The target was a DUF4160 domain-containing protein from Paraburkholderia.

Target sequence: MPIIARIDGLIIVIYPHDHTPPHVHVLGPDGEIIYELNCPAGPVSIREVRGYSEREARKLAKRVNELVPFLCSAWKGIHA

Starting antibody Fv, with heavy (HC) and light (LC) chains each numbered sequentially: VH: QVQLVQSGAEVKKPGASVKVSCKAFGYNFFLDYIHWVRQAPGQGLEWVGWINNVFDSTRYAQKFQGRVTMTRDTSISTAYMELSRLRSDDTAVYYCARLNGENRGALDSWGQGTMVTVSS VL: DIQMTQSPSSVSASVGDRVTIACQASQYVSNFLNWYQQRPGKAPQLLIYKASNLQSGVPSRFSGSGSGTDFTLTINSLQPEDFATYYCQQNRFRNVTFGGGTKLEIK

This is the structural model for those sequences.
């Protein structure tokens, strides 16, 4: 399954068919945010925001940054 | 291949309800949105709403709020749209469509449509 | 709700012509603008996603451009199968909105 982690009632997904650069989809009830991970250390960049506001995306980015090493490792494992 | 197969045509009287099904094949139904879009004869496309299969969350266009309910049964990969208190101007083809979540955000697969006719 | 305005509402053209169809959003939608083709009696089909990306299997004579509020679909060298109705659609926000459609007819 492409679900990698859960944060604040959202899910973080890495799709096997997605291409570089490394990124994650953060899915929620109202839409999604795509962050470029900027591996290995981040910080993440907002690639796309759908349904959510830019402010919500920036706020969540702080939480996603805490997981960047883990998410970069997961990306590498899925796309090796 | 992604495929959406809808239930058959319905003929209803004013005041009744209709429930249209949309069964998904060939992809992971769990991670997508299913949108419902209708088209009255000779008219354009009108968005009715969406259901997020993961969160079982819904959003309805304002004009349908209070009359539409969207549900899903993930065990059989099927989404449903129920429209109540039907009026003659609800006569339309009702489509389901998948929102592709893999960096596209577009309705990339559509069901064949279900004609709903409301007449006295 | 965001309003999507398509123009023209209809256009007559000949095989081989170049046609442009405009779509304007009442609010900024970034590049979350999609184009669909609907042939008579058929379900719509995705042509262009995120303003300018061709869906798999769509001929290169179709192209999309624009960002923000102003978008264009262009069809170069029309073919007989291109006579259909075209819709734009935004999905930047929680609600989705379609344009009113543009019917492309044989002259």
């Amino acid at each position: 399954m492409p679900i990698i982690a859960r944060i604040d009632g959202l899910i973080i997904v890495i799709y096997p068919h997605d291409h570089t650069p490394p990124h994650v989809h953060v899915l929620g009830p109202d839409g999604e945010i795509i962050y470029e991970l900027n591996c290995p250390a981040g910080p993440v960049s907002i690639r796309e925001v759908r349904g959510y506001s830019e402010r919500e995306a920036r706020k969540l980015a702080k939480r996603v940054n805490e997981l960047v090493p883990f998410l970069c490792s997961a990306w590498k494992g899925i796309h090796a | 291949q992604v495929q959406l197969v809808q239930s058959g045509a319905e003929v209803k009287k004013p005041g009744a309800s209709v429930k249209v099904s949309c069964k998904a094949f060939g992809y992971n139904f769990f991670l997508d949105y299913i949108h419902w879009v209708r088209q009255a004869p000779g008219q354009g496309l009108e968005w009715v709403g969406w259901i997020n299969n993961v969160f079982d969350s819904t959003r309805y266009a304002q004009k349908f709020q209070g009359r539409v309910t969207m549900t899903r049964d993930t065990s059989i990969s099927t989404a449903y749209m129920e429209l109540s208190r039907l009026r003659s101007d609800d006569t339309a083809v009702y489509y389901c469509a998948r929102l592709n979540g893999e960096n596209r955000g577009a309705l990339d697969s559509w069901g064949q449509g279900t004609m709903v006719t409301v007449s006295s | 709700d965001i309003q999507m305005t398509q123009s023209p509402s209809s256009v007559s053209a000949s095989v081989g012509d170049r046609v442009t169809i405009a779509c304007q959003a009442s609010q900024y939608v970034s590049n979350f603008l999609n184009w669909y083709q609907q042939r008579p009696g058929k379900a719509p089909q995705l042509l262009i996603y995120k303003a300018s990306n061709l869906q798999s299997g769509v001929p290169s004579r179709f192209s999309g451009s624009g960002s923000g509020t102003d978008f264009t679909l262009t069809i170069n060298s029309l073919q007989p199968e291109d006579f259909a109705t075209y819709y734009c659609q935004q999905n930047r926000f929680r609600n989705v909105t379609f344009g009113g459609g543009t019917k492309l007819e044989i002259k």

None of these antibodies was made or assayed, so all structures and binding effects are predictions.

The first mutant combined LC Phe32Leu and LC Arg94Lys, and predicted binding was much stronger. The smaller leucine stayed against target Glu48 and Arg50 but left Val49, while the lysine kept arginine's salt bridge to target Asp30 without its hydrogen bond to the Gly51 backbone. LC Asn91 also came to rest against target Arg50. Trimmer side chains may have eased the fit, though the contacts hardly explain so large a gain. This became the parent sequence.

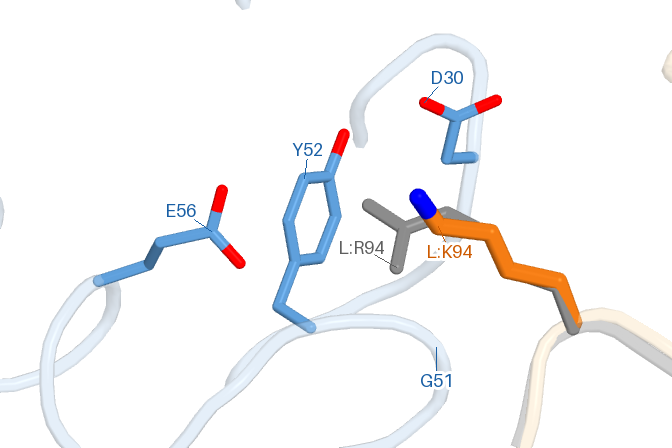
LC Arg94Lys near target Asp30 and Gly51, with the old side chain gray, the new one orange and target residues blue. Only one of the repeated predictions is pictured each time, with dashes for its possible hydrogen bonds; the text goes by what most predictions agree on, which may be fewer bonds.

LC Asn31Tyr with LC Phe93Tyr was predicted to be severely damaging. The asparagine had made no lasting contact, and the phenylalanine had only grazed target Gly51. The mutant could not be placed reliably on the target, leaving the cause unclear.

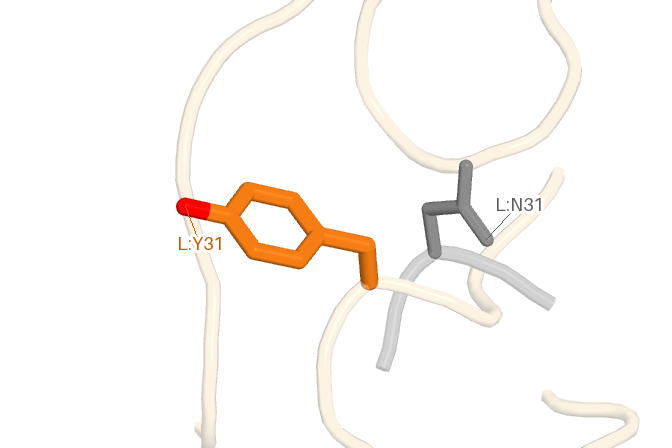
LC Asn31Tyr, with no target residue close enough to show.

With HC Tyr33Trp and HC Asn52Phe, predicted binding improved. The old side chains had hydrogen-bonded to the target backbone at Gly31 and Gly28, respectively. Now the tryptophan lay against target Gly31 and Arg50, and the phenylalanine against Leu27 and Gly28. Glycines leave the backbone exposed, which may suit broad, flat rings. Both swaps entered the parent sequence.

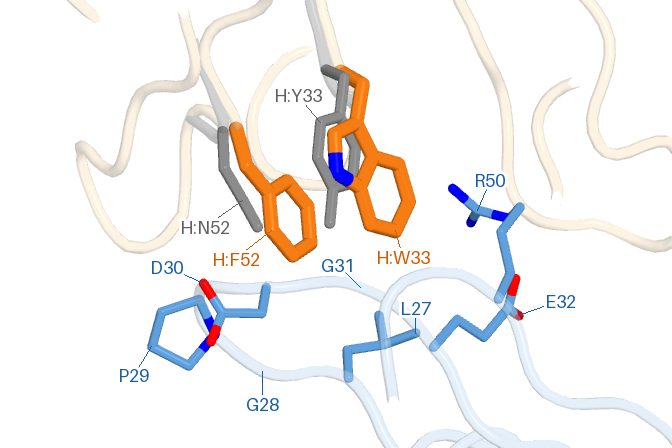
HC Tyr33Trp and HC Asn52Phe beside target Leu27, Gly28, Gly31 and Arg50.

Pairing HC Trp50Glu with HC Phe52Trp weakened predicted binding. HC position 50 made only glancing contact either way. The larger ring at 52 spread onto target Ile11 and Pro29, while HC Phe55 lost Ile11, Leu27 and Gly28, suggesting that one aromatic had crowded out its neighbour.

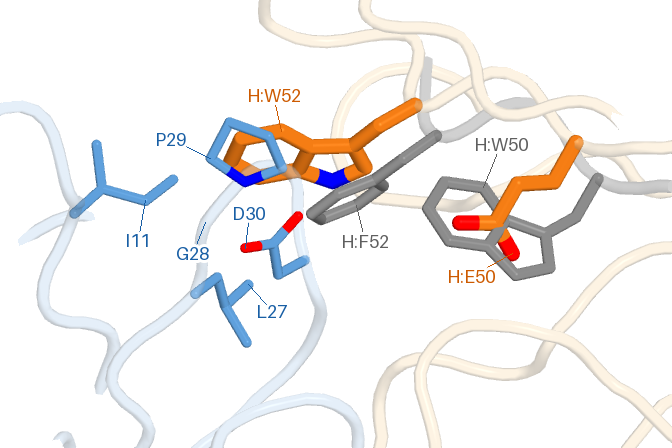
HC Phe52Trp and HC Trp50Glu near target Ile11 and Leu27 through Asp30.

HC Phe52Asn plus LC Arg92Lys left predicted binding essentially unchanged. The asparagine traded ring packing for its former hydrogen bond to target Gly28. The lysine kept the backbone pairing with target Gly51 and, in place of arginine's hydrogen bond to Tyr52, formed one to Val49 and a salt bridge to Glu54. These exchanges may have balanced out, and the parent sequence was retained.

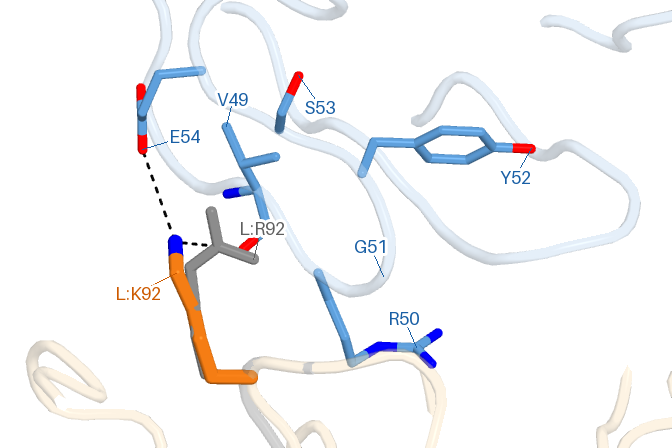
LC Arg92Lys alongside target Val49, Gly51, Tyr52 and Glu54.

HC Asn103Leu with LC Arg92Lys was predicted to be tolerated, with no clear gain. The lysine behaved as before, and the leucine gave up a hydrogen bond to target Asp18. A new bond from HC Glu102 to the target His17 backbone may have compensated. Neither swap was kept.

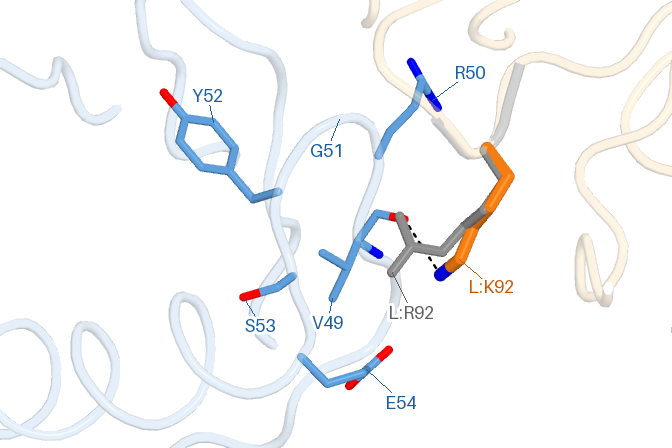
LC Arg92Lys and the target stretch from Val49 to Glu54.

After HC Phe55Val and LC Arg92Ala, predicted binding was far weaker. The phenylalanine had covered target Ile11, Leu27, Gly28 and Pro29, and the arginine had engaged Val49, Gly51 and Tyr52. No dependable complex emerged, but shortening both side chains plausibly removed important anchors.

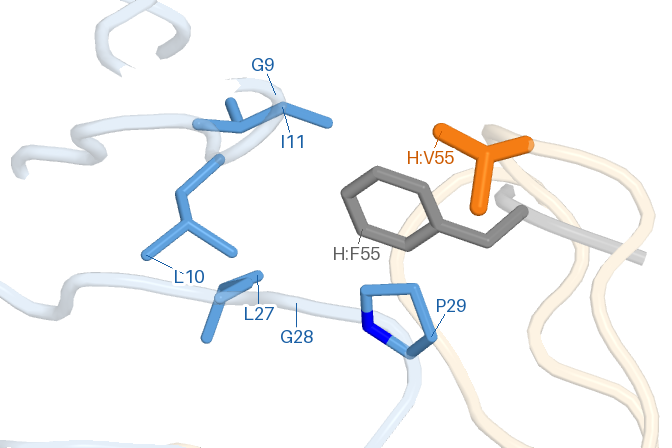
HC Phe55Val at target Ile11, Leu27, Gly28 and Pro29.

HC Phe55Met together with LC Asn91Pro sharply reduced predicted binding. Methionine stayed on the hydrophobic patch, exchanging target Leu27 for Leu10, but nearby HC Ser57 lost its hydrogen bond to target Pro29. Proline dropped the asparagine's contact with target Arg50, and its rigid backbone may have distorted the loop.

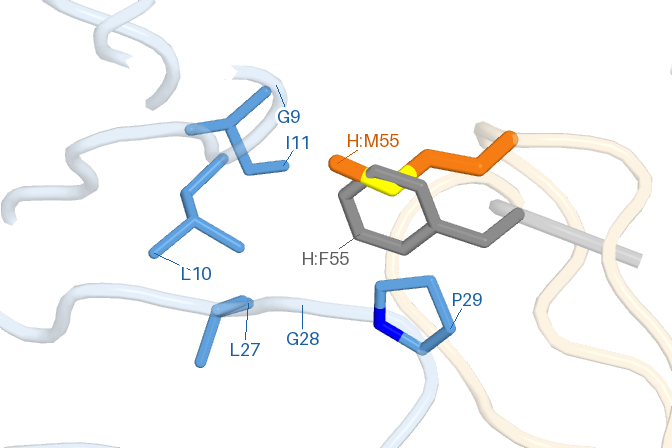
HC Phe55Met among target Leu10, Ile11, Leu27 and Pro29.

The mutant carrying HC Glu102Met and LC Arg92Leu had much weaker predicted binding. Methionine preserved contact with target Tyr15 and removed a negative charge near Asp18, which might seem helpful. However, leucine lost the arginine's hold on target Val49, Gly51 and Tyr52, including the backbone pairing, and that seems the likelier cause.

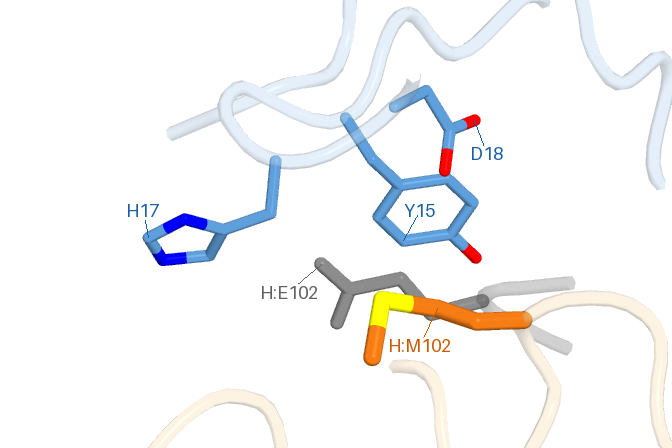
HC Glu102Met near target Tyr15, His17 and Asp18.

HC Leu99Phe and HC Gly101Arg were jointly predicted to be tolerated. Phenylalanine firmed up a marginal contact with target Arg50, while arginine reached target Tyr15 but lacked glycine's backbone hydrogen bond to His25. The added bulk brought no clear benefit, so the parent sequence stood.

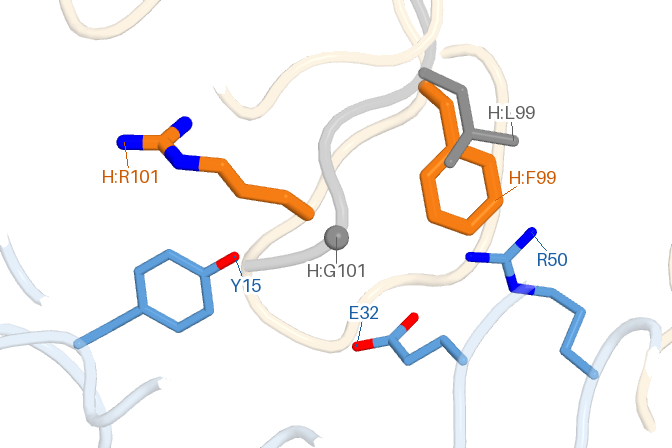
HC Gly101Arg and HC Leu99Phe with target Tyr15, Glu32 and Arg50.

For HC Gly101Ile with LC Phe93Met, predicted binding was greatly reduced. Isoleucine replaced the bond to target His25 with packing against Tyr15 and Leu27, and methionine, like phenylalanine, merely brushed target Gly51. These contacts do not explain the drop, although a branched residue might strain a loop shaped around glycine.

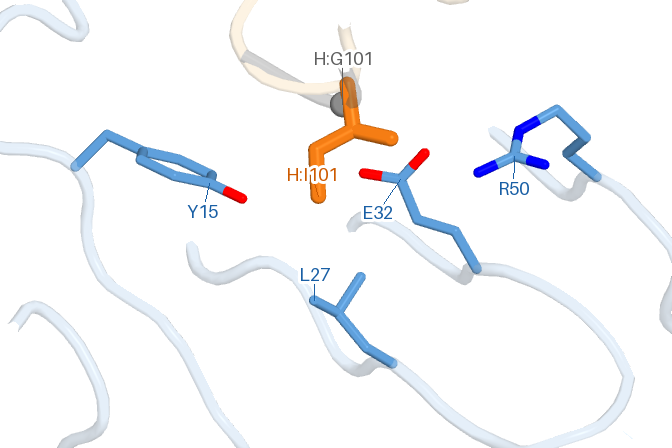
HC Gly101Ile beside target Tyr15 and Leu27.

LC Lys50Tyr and LC Lys94His together were predicted to be damaging. The lysines had formed salt bridges with target Glu48 and Asp30, respectively, and both bridges vanished. Tyrosine only skimmed the surface, while histidine stayed against Asp30 and hydrogen-bonded to target Gly51. Losing positive charge opposite acidic residues was probably the cost.

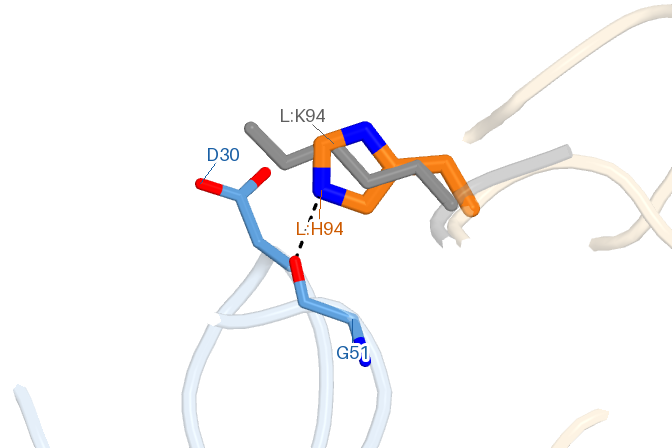
LC Lys94His next to target Asp30 and Gly51.

The combination of HC Asn28Asp and LC Asn91Asp was predicted to be advantageous. HC position 28 had no stable contact before or after. LC Asp91 sat against target Arg50 as the asparagine had, now offering an opposite charge. That attraction may have helped, though no salt bridge appeared and neither swap was tried alone. HC Leu31 also reached target Tyr15, and HC Glu102 bonded to the target His17 backbone, while HC Gly101 let go of target His25. The parent sequence took both swaps.

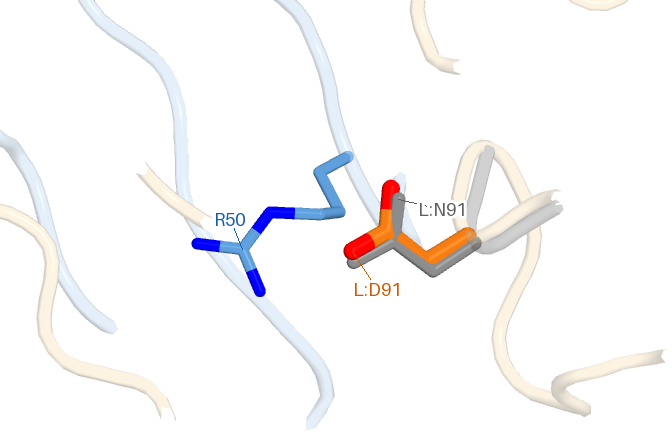
LC Asn91Asp beside target Arg50.

Predicted binding with HC Phe52Asn and LC Lys94Arg, both reversions, was weaker. Asparagine again exchanged packing against target Leu27 and Gly28 for a backbone hydrogen bond. Arginine restored a salt bridge to target Asp30 that the lysine had by now lost, but HC Leu31 slipped off target Tyr15 and HC Trp33 off target Glu32. Since HC Asn52 had been tolerated in another pairing, it could not take the blame by itself.

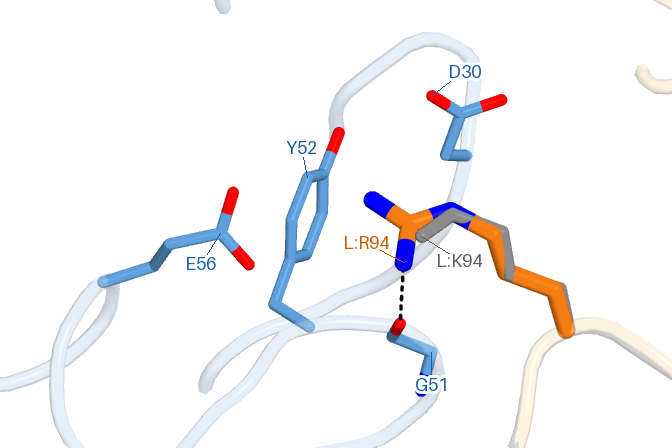
LC Lys94Arg near target Asp30, Gly51 and Tyr52.

HC Glu102Phe with LC Lys94His made predicted binding much weaker. Phenylalanine still touched target His17 but lost the glutamate's hydrogen bonds there and its contact with Tyr15. Histidine scarcely reached target Asp30 and Gly51, where lysine had been well seated. The glutamate's polar contacts may have been worth its closeness to target Asp18.

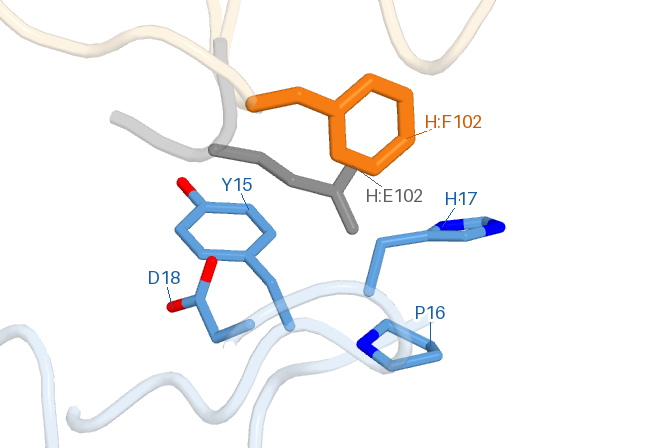
HC Glu102Phe with target Tyr15, Pro16, His17 and Asp18.

The best design carried HC Asn28Asp, Tyr33Trp and Asn52Phe with LC Phe32Leu, Asn91Asp and Arg94Lys. Its interface was modelled with confidence, and its predicted binding was far stronger than the starting antibody's.

Final sequence: VH: QVQLVQSGAEVKKPGASVKVSCKAFGYDFFLDWIHWVRQAPGQGLEWVGWIFNVFDSTRYAQKFQGRVTMTRDTSISTAYMELSRLRSDDTAVYYCARLNGENRGALDSWGQGTMVTVSS VL: DIQMTQSPSSVSASVGDRVTIACQASQYVSNLLNWYQQRPGKAPQLLIYKASNLQSGVPSRFSGSGSGTDFTLTINSLQPEDFATYYCQQDRFKNVTFGGGTKLEIK

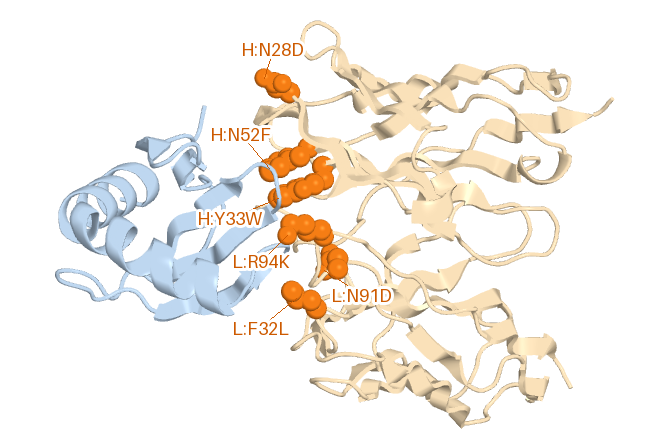
The final complex, with the target pale blue, the antibody pale orange and side chains that differ from the start as orange spheres.

Overall, the predictions favored aromatic rings over the target's Ile11 and Leu27 to Glu32 surface: tryptophan at HC 33 and phenylalanine at HC 52 and 55. Around target Glu48 to Tyr52, they favored leucine at LC 32 and complementary charges, with LC Lys50 facing Glu48, LC Asp91 beside Arg50 and LC Lys94 near Asp30. LC 92 suited a long, basic side chain with its backbone paired to target Gly51, and HC 102 a hydrogen-bonding partner for target His17.

Because swaps came in pairs, warnings about single positions remain inferences. The predictions argued against replacing HC Phe55 or crowding it, putting nonpolar residues at LC 92 or HC 102, and stripping the charge from LC 50 and 94. They also disfavored mutants with proline at LC 91, isoleucine at HC 101 or tyrosines at both LC 31 and 93.